Scientist: The binder covers a face of the target made of strands, loops and one side of a helix. The target is an S4 domain-containing protein from Pectobacterium, with this sequence: MVGAEAADAAGKHFERVFQRHNPTEEDHLPLIVDGQAPLALIDFCSQALAEMSRSELRRLIRSGAVRVNTHKETDELAMINPEPGMLLWLGKHHRFIVR

The starting design is a 78-residue minibinder: QHYVMIARFMLKESDSEDVLRRLAQYIEENGLYYIESELNGRIIVDVYVEGDLDEMSDEEFDRFDDKADEMWKEAQAQ

Computed backbone of the complex, before any changes:
């Protein structure tokens, strides 16, 4: 265990702050995926951010700005099997959580 | 204080308790924080850095996110 006393104190502070207020959880919008799984990444992203065109989504994906949980996915045709709790990040500011 | 979520790891049933322990150790050694929870029988580890998302550059965010991915891969390689 890393510097047990100092790490333990910091961890307990973090936990107390988190239980009172979790601003990061509030930064994810719920995403309910319509239709059958699995589906192509671009279709998954389209359900999250419908106002963005497929051409724009494709460019975002290919540029490496899209992450599923922690992993960059650059293939817009990669098959995704959504499950509750899965995160979809479209850049830094568009964050979704599958319900 | 503010925290930014930089990663979510959803452990598979095949991941050993040693993976979780190593992951937690790496997170703490890098000055990061985590919350462990469970959803549908899977252990979830959410990783946070102290900071404000609006003040964090895209490049800084990507570096933390990439660091989290490195920790995950290393925890699994053992």
């Amino acid at each position: 265990m890393v510097g047990a006393e100092a790490a333990d104190a910091a961890g307990k502070h973090f936990e107390r702050v988190f239980q009172r207020h979790n601003p990061t959880e509030e930064d994810h919008l719920p995403l309910i995926v319509d239709g059958q799984a699995p589906l192509a990444l671009i279709d998954f992203c389209s359900q999250a951010l419908a106002e963005m065109s497929r051409s724009e989504l494709r460019r975002l994906i290919r540029s490496g700005a899209v992450r599923v949980n922690t992993h960059k996915e650059t293939d817009e045709l990669a098959m995704i099997n959504p499950e509750p709790g899965m995160l979809l990040w479209l850049g830094k500011h568009h964050r979704f959580i599958v319900r | 204080q503010h925290y930014v979520m930089i990663a979510r790891f959803m452990l598979k049933e095949s991941d050993s308790e040693d993976v979780l322990r190593r992951l937690a150790q790496y997170i703490e050694e890098n000055g990061l924080y985590y919350i462990e929870s469970e959803l549908n029988g899977r252990i979830i580890v959410d990783v946070y850095v102290e900071g404000d998302l609006d003040e964090m550059s895209d490049e800084e965010f990507d570096r933390f996110d990439d660091k989290a991915d490195e920790m995950w891969k290393e925890a699994q390689a053992q």

Colleague: Every structure and outcome here is computed rather than measured. The binder's first strand lies against target Thr70, Leu87 and Trp89, its second strand covers target Phe14 and Phe18, and its second helix brings acidic side chains to target Arg67 and Lys92.

Scientist: Each candidate mutates the binder's running best. Does tyrosine 33 to alanine reduce its hold on the target?

Colleague: No, the predicted hold is about the same, so we keep the starting design. The tyrosine rests against target Ala10 and Phe14, while alanine touches Lys12 instead. Binder Asp66 also loses its salt bridge to target Arg67. The aromatic ring appears dispensable.

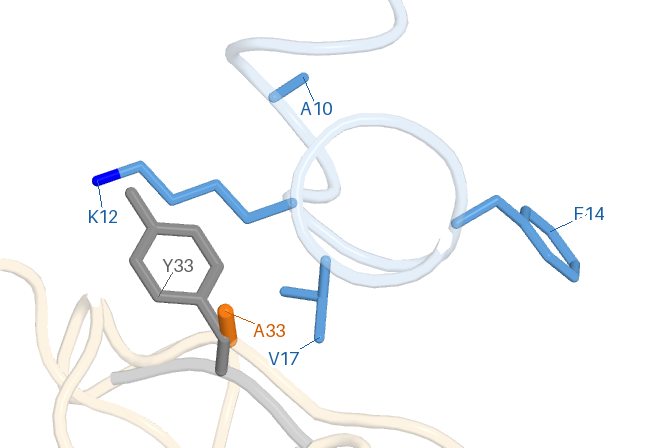
Tyrosine 33 to alanine, with the old side chain gray, the new one orange, and target residues including Lys12 and Phe14 blue. Only one of the repeated predictions is pictured each time, with dashes for its possible hydrogen bonds; only those that persist from model to model count as bonds in the text.

Scientist: Do arginine 8 to tryptophan and serine 57 to threonine weaken the interaction?

Colleague: Yes, they are predicted to weaken it. The first-strand arginine lies against target Leu87 and hydrogen-bonds to the Gly85 backbone, while the loop serine only grazes target Lys92. The mutant cannot be placed reliably, so its contacts offer no explanation.

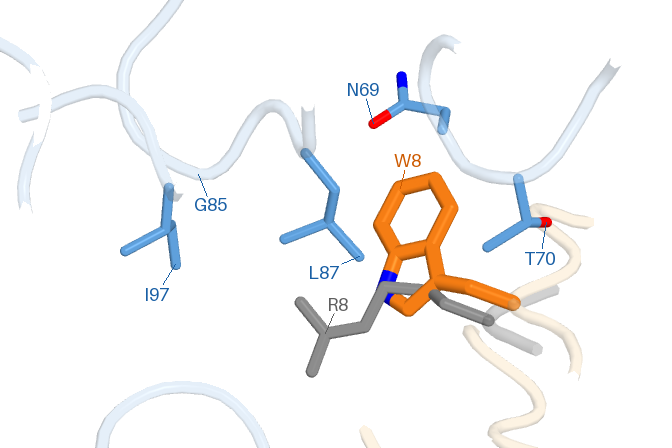
Arginine 8 to tryptophan, with target Gly85 and Leu87.

Scientist: Is aspartate 65 to serine worth it?

Colleague: Probably, yes. A large gain in binding is predicted, and this becomes the running best. Serine, on the second helix, still touches target Arg67 but gives up the salt bridge, and binder Asp62 forms one instead. Binder Gln1 also reaches target His13. A small neutral residue may let the arginine settle better among the neighbouring acids.

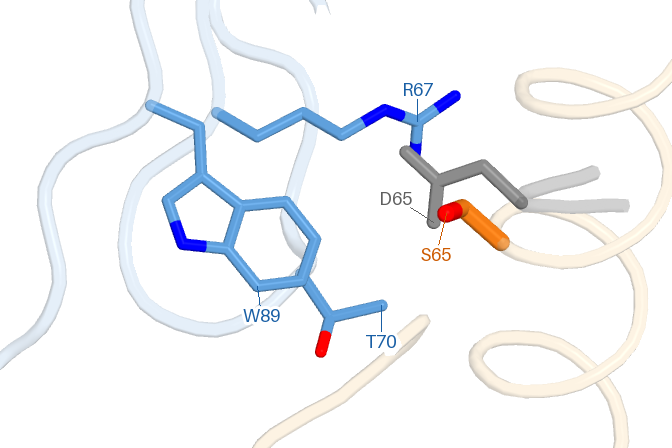
Aspartate 65 to serine, with target Arg67, Thr70 and Trp89.

Scientist: True or false: arginine 8 to leucine strengthens binding.

Colleague: False; predicted binding gets much weaker. Leucine keeps the contact with target Leu87 and the backbone hydrogen bond to Thr70, but loses Asn69 and the bond to Gly85. Binder Met5 and Ala7 lose some packing too. Hydrophobic contact apparently cannot replace arginine's long reach and hydrogen-bonding tip.

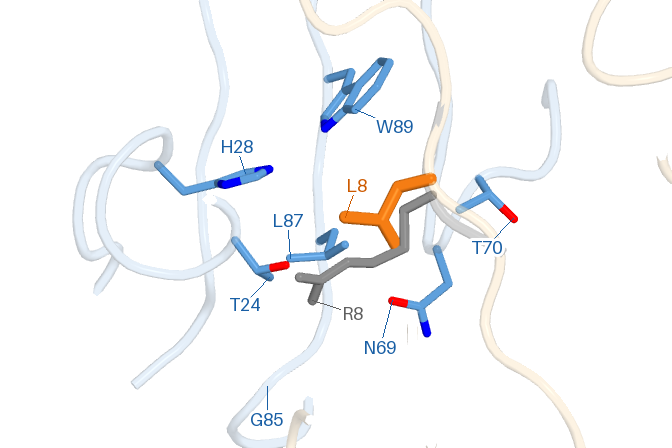
Arginine 8 to leucine, with target Asn69, Thr70, Gly85 and Leu87.

Scientist: Should I expect aspartate 46 to glutamine, with aspartate 69 to leucine, to leave binding intact or change it?

Colleague: Expect it to stay intact; neither is carried forward. On the third strand, position 46 loses its hydrogen bond to target Thr24. On the second helix, leucine keeps target Thr70 and adds His71, while binder Asp62 gains a salt bridge to target Lys72. Gains and losses may cancel.

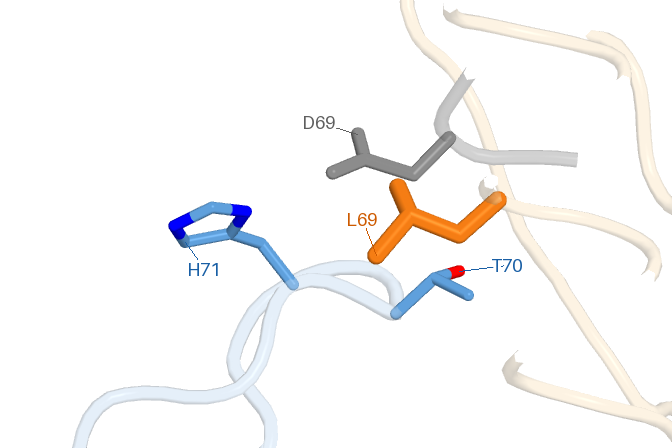
Aspartate 69 to leucine, with target Thr70 and His71.

Scientist: Do isoleucine 35 to alanine and aspartate 69 to glutamate loosen the hold?

Colleague: No, the modelled hold becomes firmer, and both join the running best. Alanine, on the second strand, keeps target Phe18 but loses Phe14. The longer glutamate trades contact with target Thr70 for packing and a hydrogen bond with His71, and binder Asp62 adds bonds to target Arg67 and Lys72. Either mutation could be responsible.

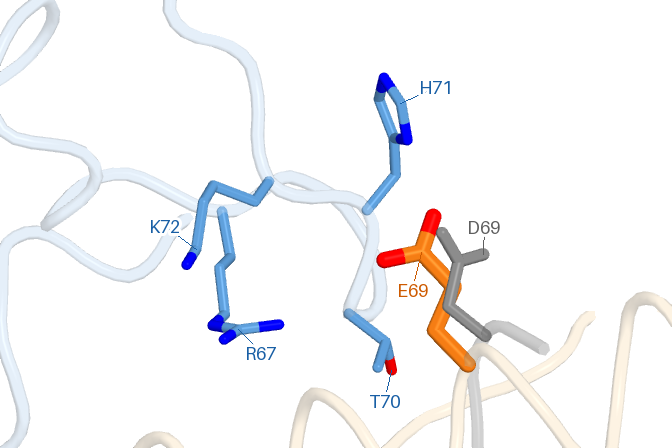
Aspartate 69 to glutamate, with target Arg67, Thr70, His71 and Lys72.

Scientist: Does glutamate 69 to glutamine weaken the interaction?

Colleague: Yes, the computed interaction weakens. Glutamine hydrogen-bonds to target Thr70 rather than His71, and binder Arg8, Phe9 and Leu39 lose some packing. Since the two side chains are similar in length, the carboxylate seems to matter beside this basic part of the target.

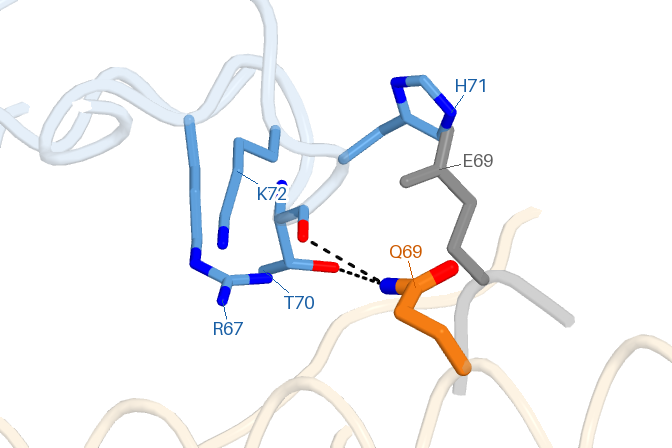
Glutamate 69 to glutamine, with target Thr70 and His71.

Scientist: I'm thinking about alanine 7 to arginine. Worth it?

Colleague: Probably not; binding is predicted to fall sharply. The first-strand alanine sits against target Thr70. Arginine reaches target His71 and the Asn69 backbone, but the binder shifts, and its Met5 loses target Trp89 and Arg95. Making room for the long side chain probably costs more than the new bonds return.

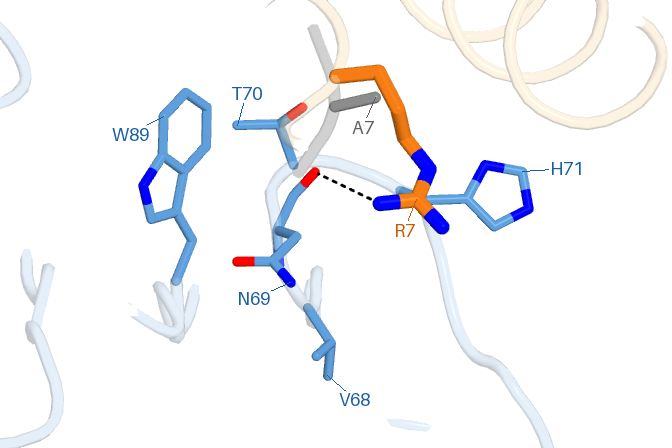
Alanine 7 to arginine, with target Asn69, Thr70 and His71.

Scientist: True or false: methionine 5 to arginine strengthens binding.

Colleague: False; predicted binding is essentially unchanged, and methionine stays. This first-strand position exchanges packing against target Leu87 and Trp89 for salt bridges with Glu25 and Asp27. The lost packing and the nearby positive charge of target Arg95 may offset those bridges.

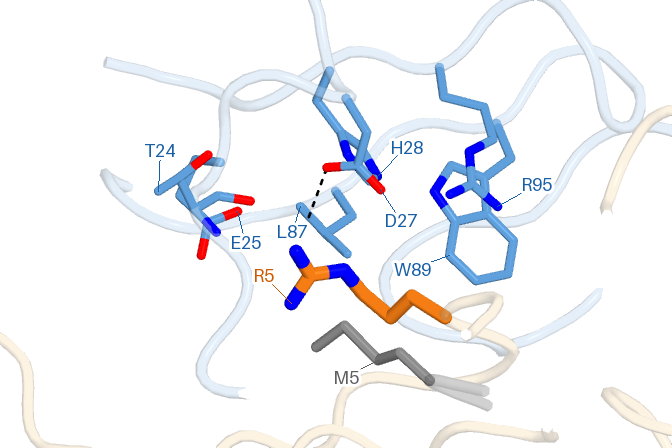
Methionine 5 to arginine, with target Glu25, Asp27, Leu87, Trp89 and Arg95.

Scientist: Does methionine 10 to threonine leave binding intact, or change it?

Colleague: The prediction is a change for the worse. Methionine, on the first strand, only brushes target Asn69 and the stretch from Glu83 to Met86, but the shorter threonine makes no lasting contact. Binder Asp58 also loses its salt bridge to target Lys92. Even light contacts may count.

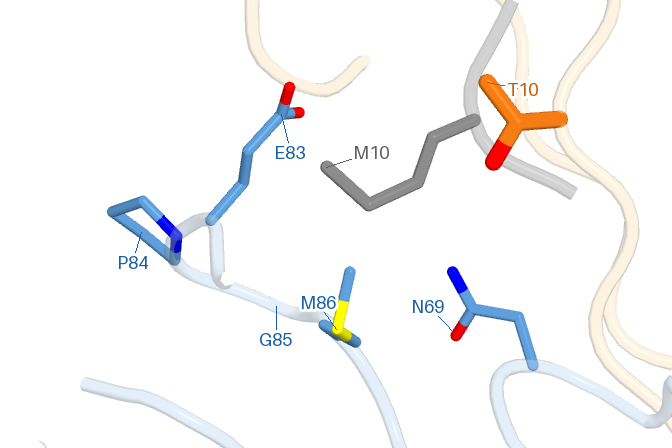
Methionine 10 to threonine, with target Asn69 and Glu83 through Met86.

Scientist: Do aspartate 62 to glycine and glutamate 69 to aspartate reduce the hold?

Colleague: Yes, the predicted hold is greatly reduced. Glycine forfeits the salt bridges to target Arg67 and Lys72, and the shorter acid at 69 loses its hydrogen bond to target His71. Glycine may also loosen the second helix, though the two mutations' effects cannot be separated.

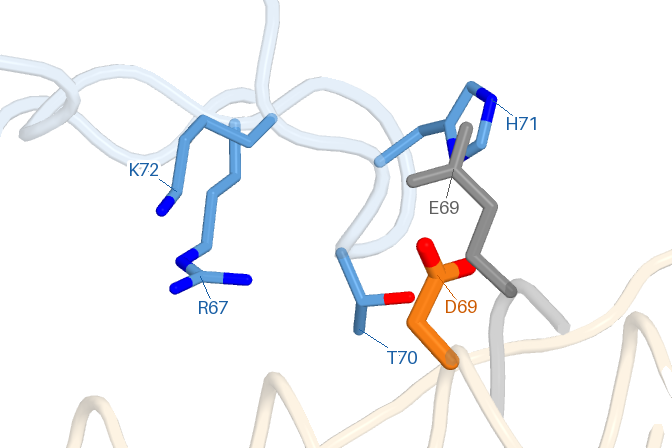
Glutamate 69 to aspartate, with target Arg67, Thr70, His71 and Lys72.

Scientist: Do alanine 7 to threonine and aspartate 62 to leucine weaken the interaction?

Colleague: Yes, the modelled interaction is far weaker. Threonine gains a hydrogen bond to target Thr70, but leucine cannot pair with the charges of target Arg67 and Lys72. Lost charge at 62, extra bulk at 7, or both could explain it.

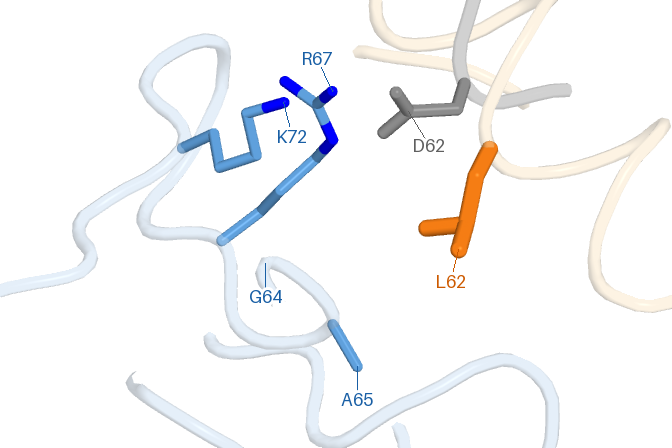
Aspartate 62 to leucine, with target Gly64, Arg67 and Lys72.

Scientist: Would alanine 7 to phenylalanine be worthwhile?

Colleague: Probably not; a steep fall in binding is predicted. The ring still touches target Thr70, but binder Arg8 loses its contact with target Asn69 and its backbone hydrogen bond to Thr70. As with arginine here, bulk seems to disturb the neighbours.

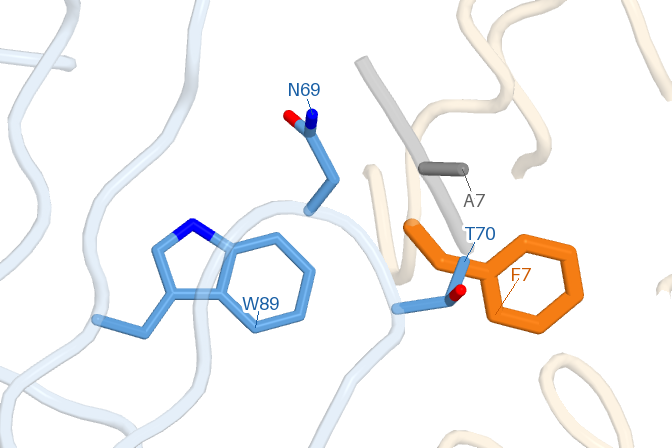
Alanine 7 to phenylalanine, with target Asn69, Thr70 and Trp89.

Scientist: True or false: phenylalanine 61 to tyrosine, with serine 65 to glutamate, strengthens binding.

Colleague: False; computed binding gets much weaker. Tyrosine, on the second helix, keeps target Trp89 but swaps Lys92 for Arg67. Glutamate bonds to target Arg67 and His71, yet the binder shifts and its first strand loses several existing contacts. That fits an acid being unwelcome at 65, although the tyrosine may contribute.

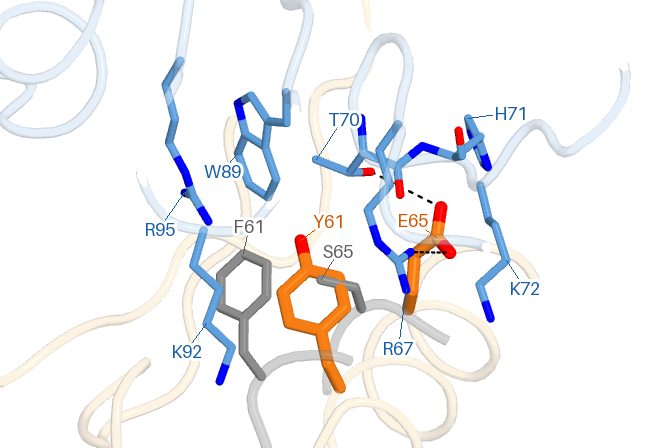
Serine 65 to glutamate and phenylalanine 61 to tyrosine, with target Arg67, His71, Trp89 and Lys92.

Scientist: Should I expect tyrosine 48 to phenylalanine to leave binding intact, or change it?

Colleague: It is predicted to leave it intact, and the running best stands. Without the hydroxyl, this third-strand residue loses its hydrogen bond to target Thr24. It also leaves target Phe14 and Phe18, keeping Pro23, which suggests those lost contacts contribute little.

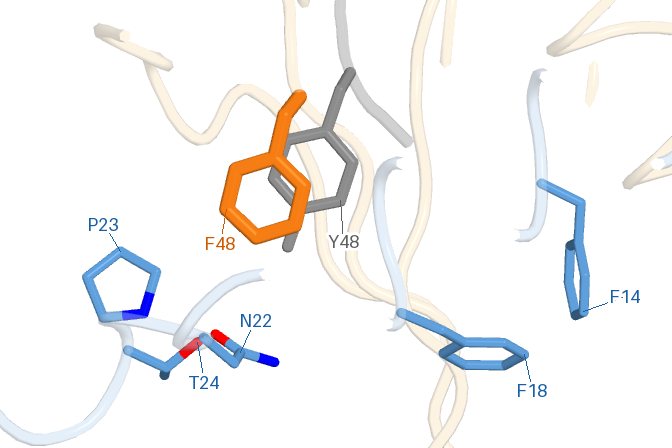
Tyrosine 48 to phenylalanine, with target Phe14, Phe18, Pro23 and Thr24.

Scientist: Does methionine 71 to isoleucine reduce the hold?

Colleague: No, the predicted hold becomes firmer, and this candidate is the new running best. Neither side chain touches the target consistently, so direct contact does not explain it. Elsewhere, binder Ser65 and Glu69 gain bonds to target Arg67, and binder Met10 settles against target Asn69. Isoleucine may adjust how its own helix, the second, sits.

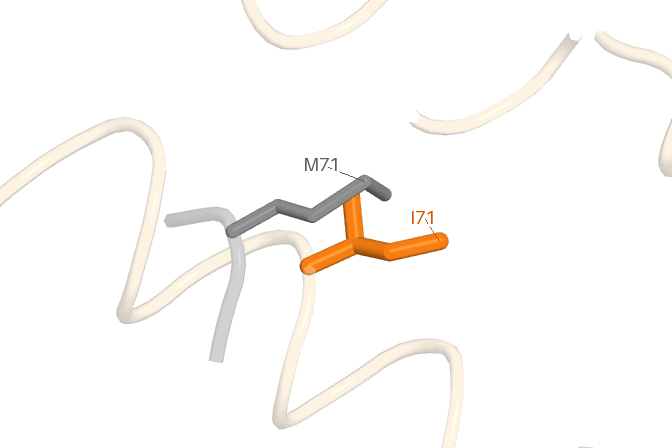
Methionine 71 to isoleucine, with no target residue close enough to be drawn.

Scientist: Does methionine 10 to glutamate weaken the interaction?

Colleague: Yes, severely, in the prediction. Methionine now lies against target Asn69, Glu83 and Gly85. Glutamate keeps none of these contacts, and the binder shifts. Repulsion from target Glu83 may add to the cost of the lost packing.

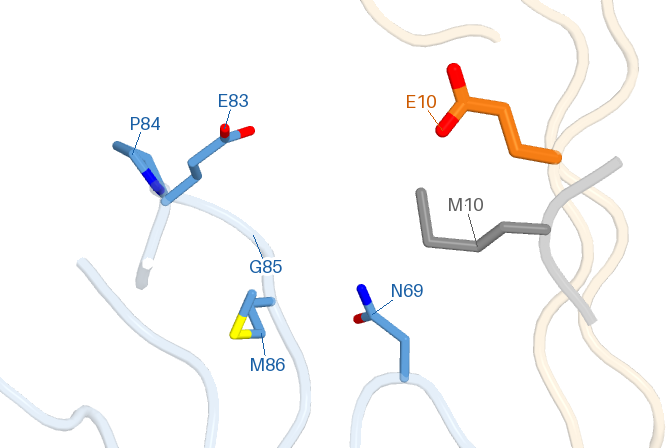
Methionine 10 to glutamate, with target Asn69, Glu83 and Gly85.

Scientist: What about isoleucine 6 to methionine with leucine 53 to glutamine? Worth it?

Colleague: Probably not; binding is predicted to fall. First-strand position 6 only skims target Trp89 either way. In the loop, glutamine keeps leucine's contacts with target Lys92 and adds a hydrogen bond. However, binder Asp62 loses target Lys72, and binder Ser65 loses its backbone bond to target Arg67, so the cost may be indirect.

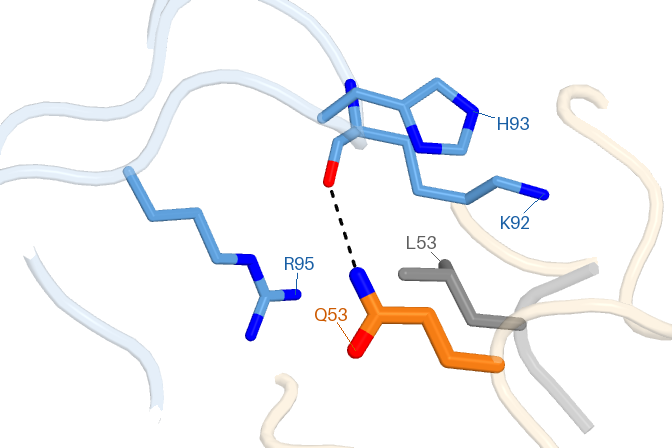
Leucine 53 to glutamine, with target Lys92, His93 and Arg95.

Scientist: True or false: arginine 8 to serine, with aspartate 62 to tryptophan, strengthens binding.

Colleague: False; modelled binding gets weaker. Serine hydrogen-bonds to target His28 in place of arginine's contacts with Asn69, Gly85 and Leu87. Tryptophan lies against target Ala65, Arg67 and Gly91 but cannot keep the salt bridges, and the binder shifts. Either loss could matter.

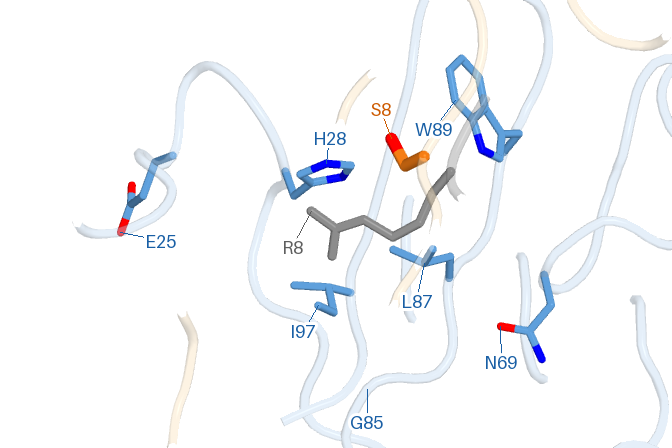
Arginine 8 to serine, with target His28, Asn69, Gly85 and Leu87.

Scientist: Which design comes out best overall?

Colleague: The one combining isoleucine 35 to alanine, aspartate 65 to serine, aspartate 69 to glutamate and methionine 71 to isoleucine. It is predicted to bind far better than the start, with a confidently modelled interface. Its sequence is: QHYVMIARFMLKESDSEDVLRRLAQYIEENGLYYAESELNGRIIVDVYVEGDLDEMSDEEFDRFSDKAEEIWKEAQAQ

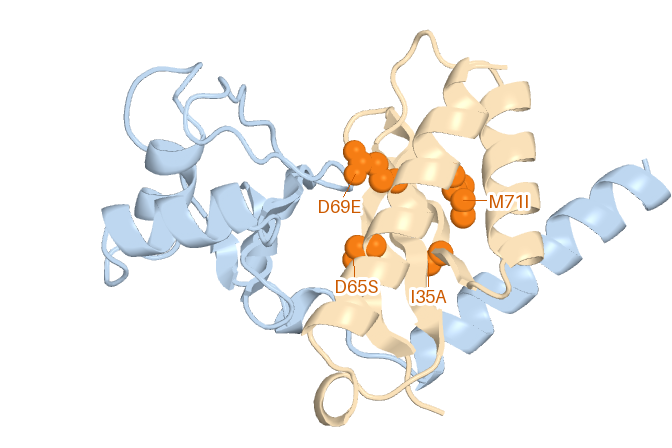
The final complex, with the target pale blue, the binder pale orange and the side chains that differ from the start as orange spheres.

Scientist: So what does this target want from a binder?

Colleague: The predictions favor an interface carried by the binder's first strand and second helix. On the strand, they favor a small alanine at 7 against target Thr70, arginine at 8 reaching the target's Gly85 backbone, and a long, uncharged methionine at 10 beside target Glu83.

On the helix, they favor glutamate at 69 to reach target His71 and Arg67, a small neutral serine at 65, and isoleucine at 71, away from direct contact. Aspartate at 62, pairing with target Arg67 and Lys72, also looks valuable, although its replacements all come with a second mutation. Binder positions 5, 33 and 48 each tolerate the substitution tried.

The predictions argue against bulk at 7, losing the arginine at 8, a short or acidic residue at 10, an acid at 65, and removing the charge at 62. They also disfavor glutamine in place of glutamate at 69. An added hydrogen bond or salt bridge is not expected to help when it displaces the contacts around it.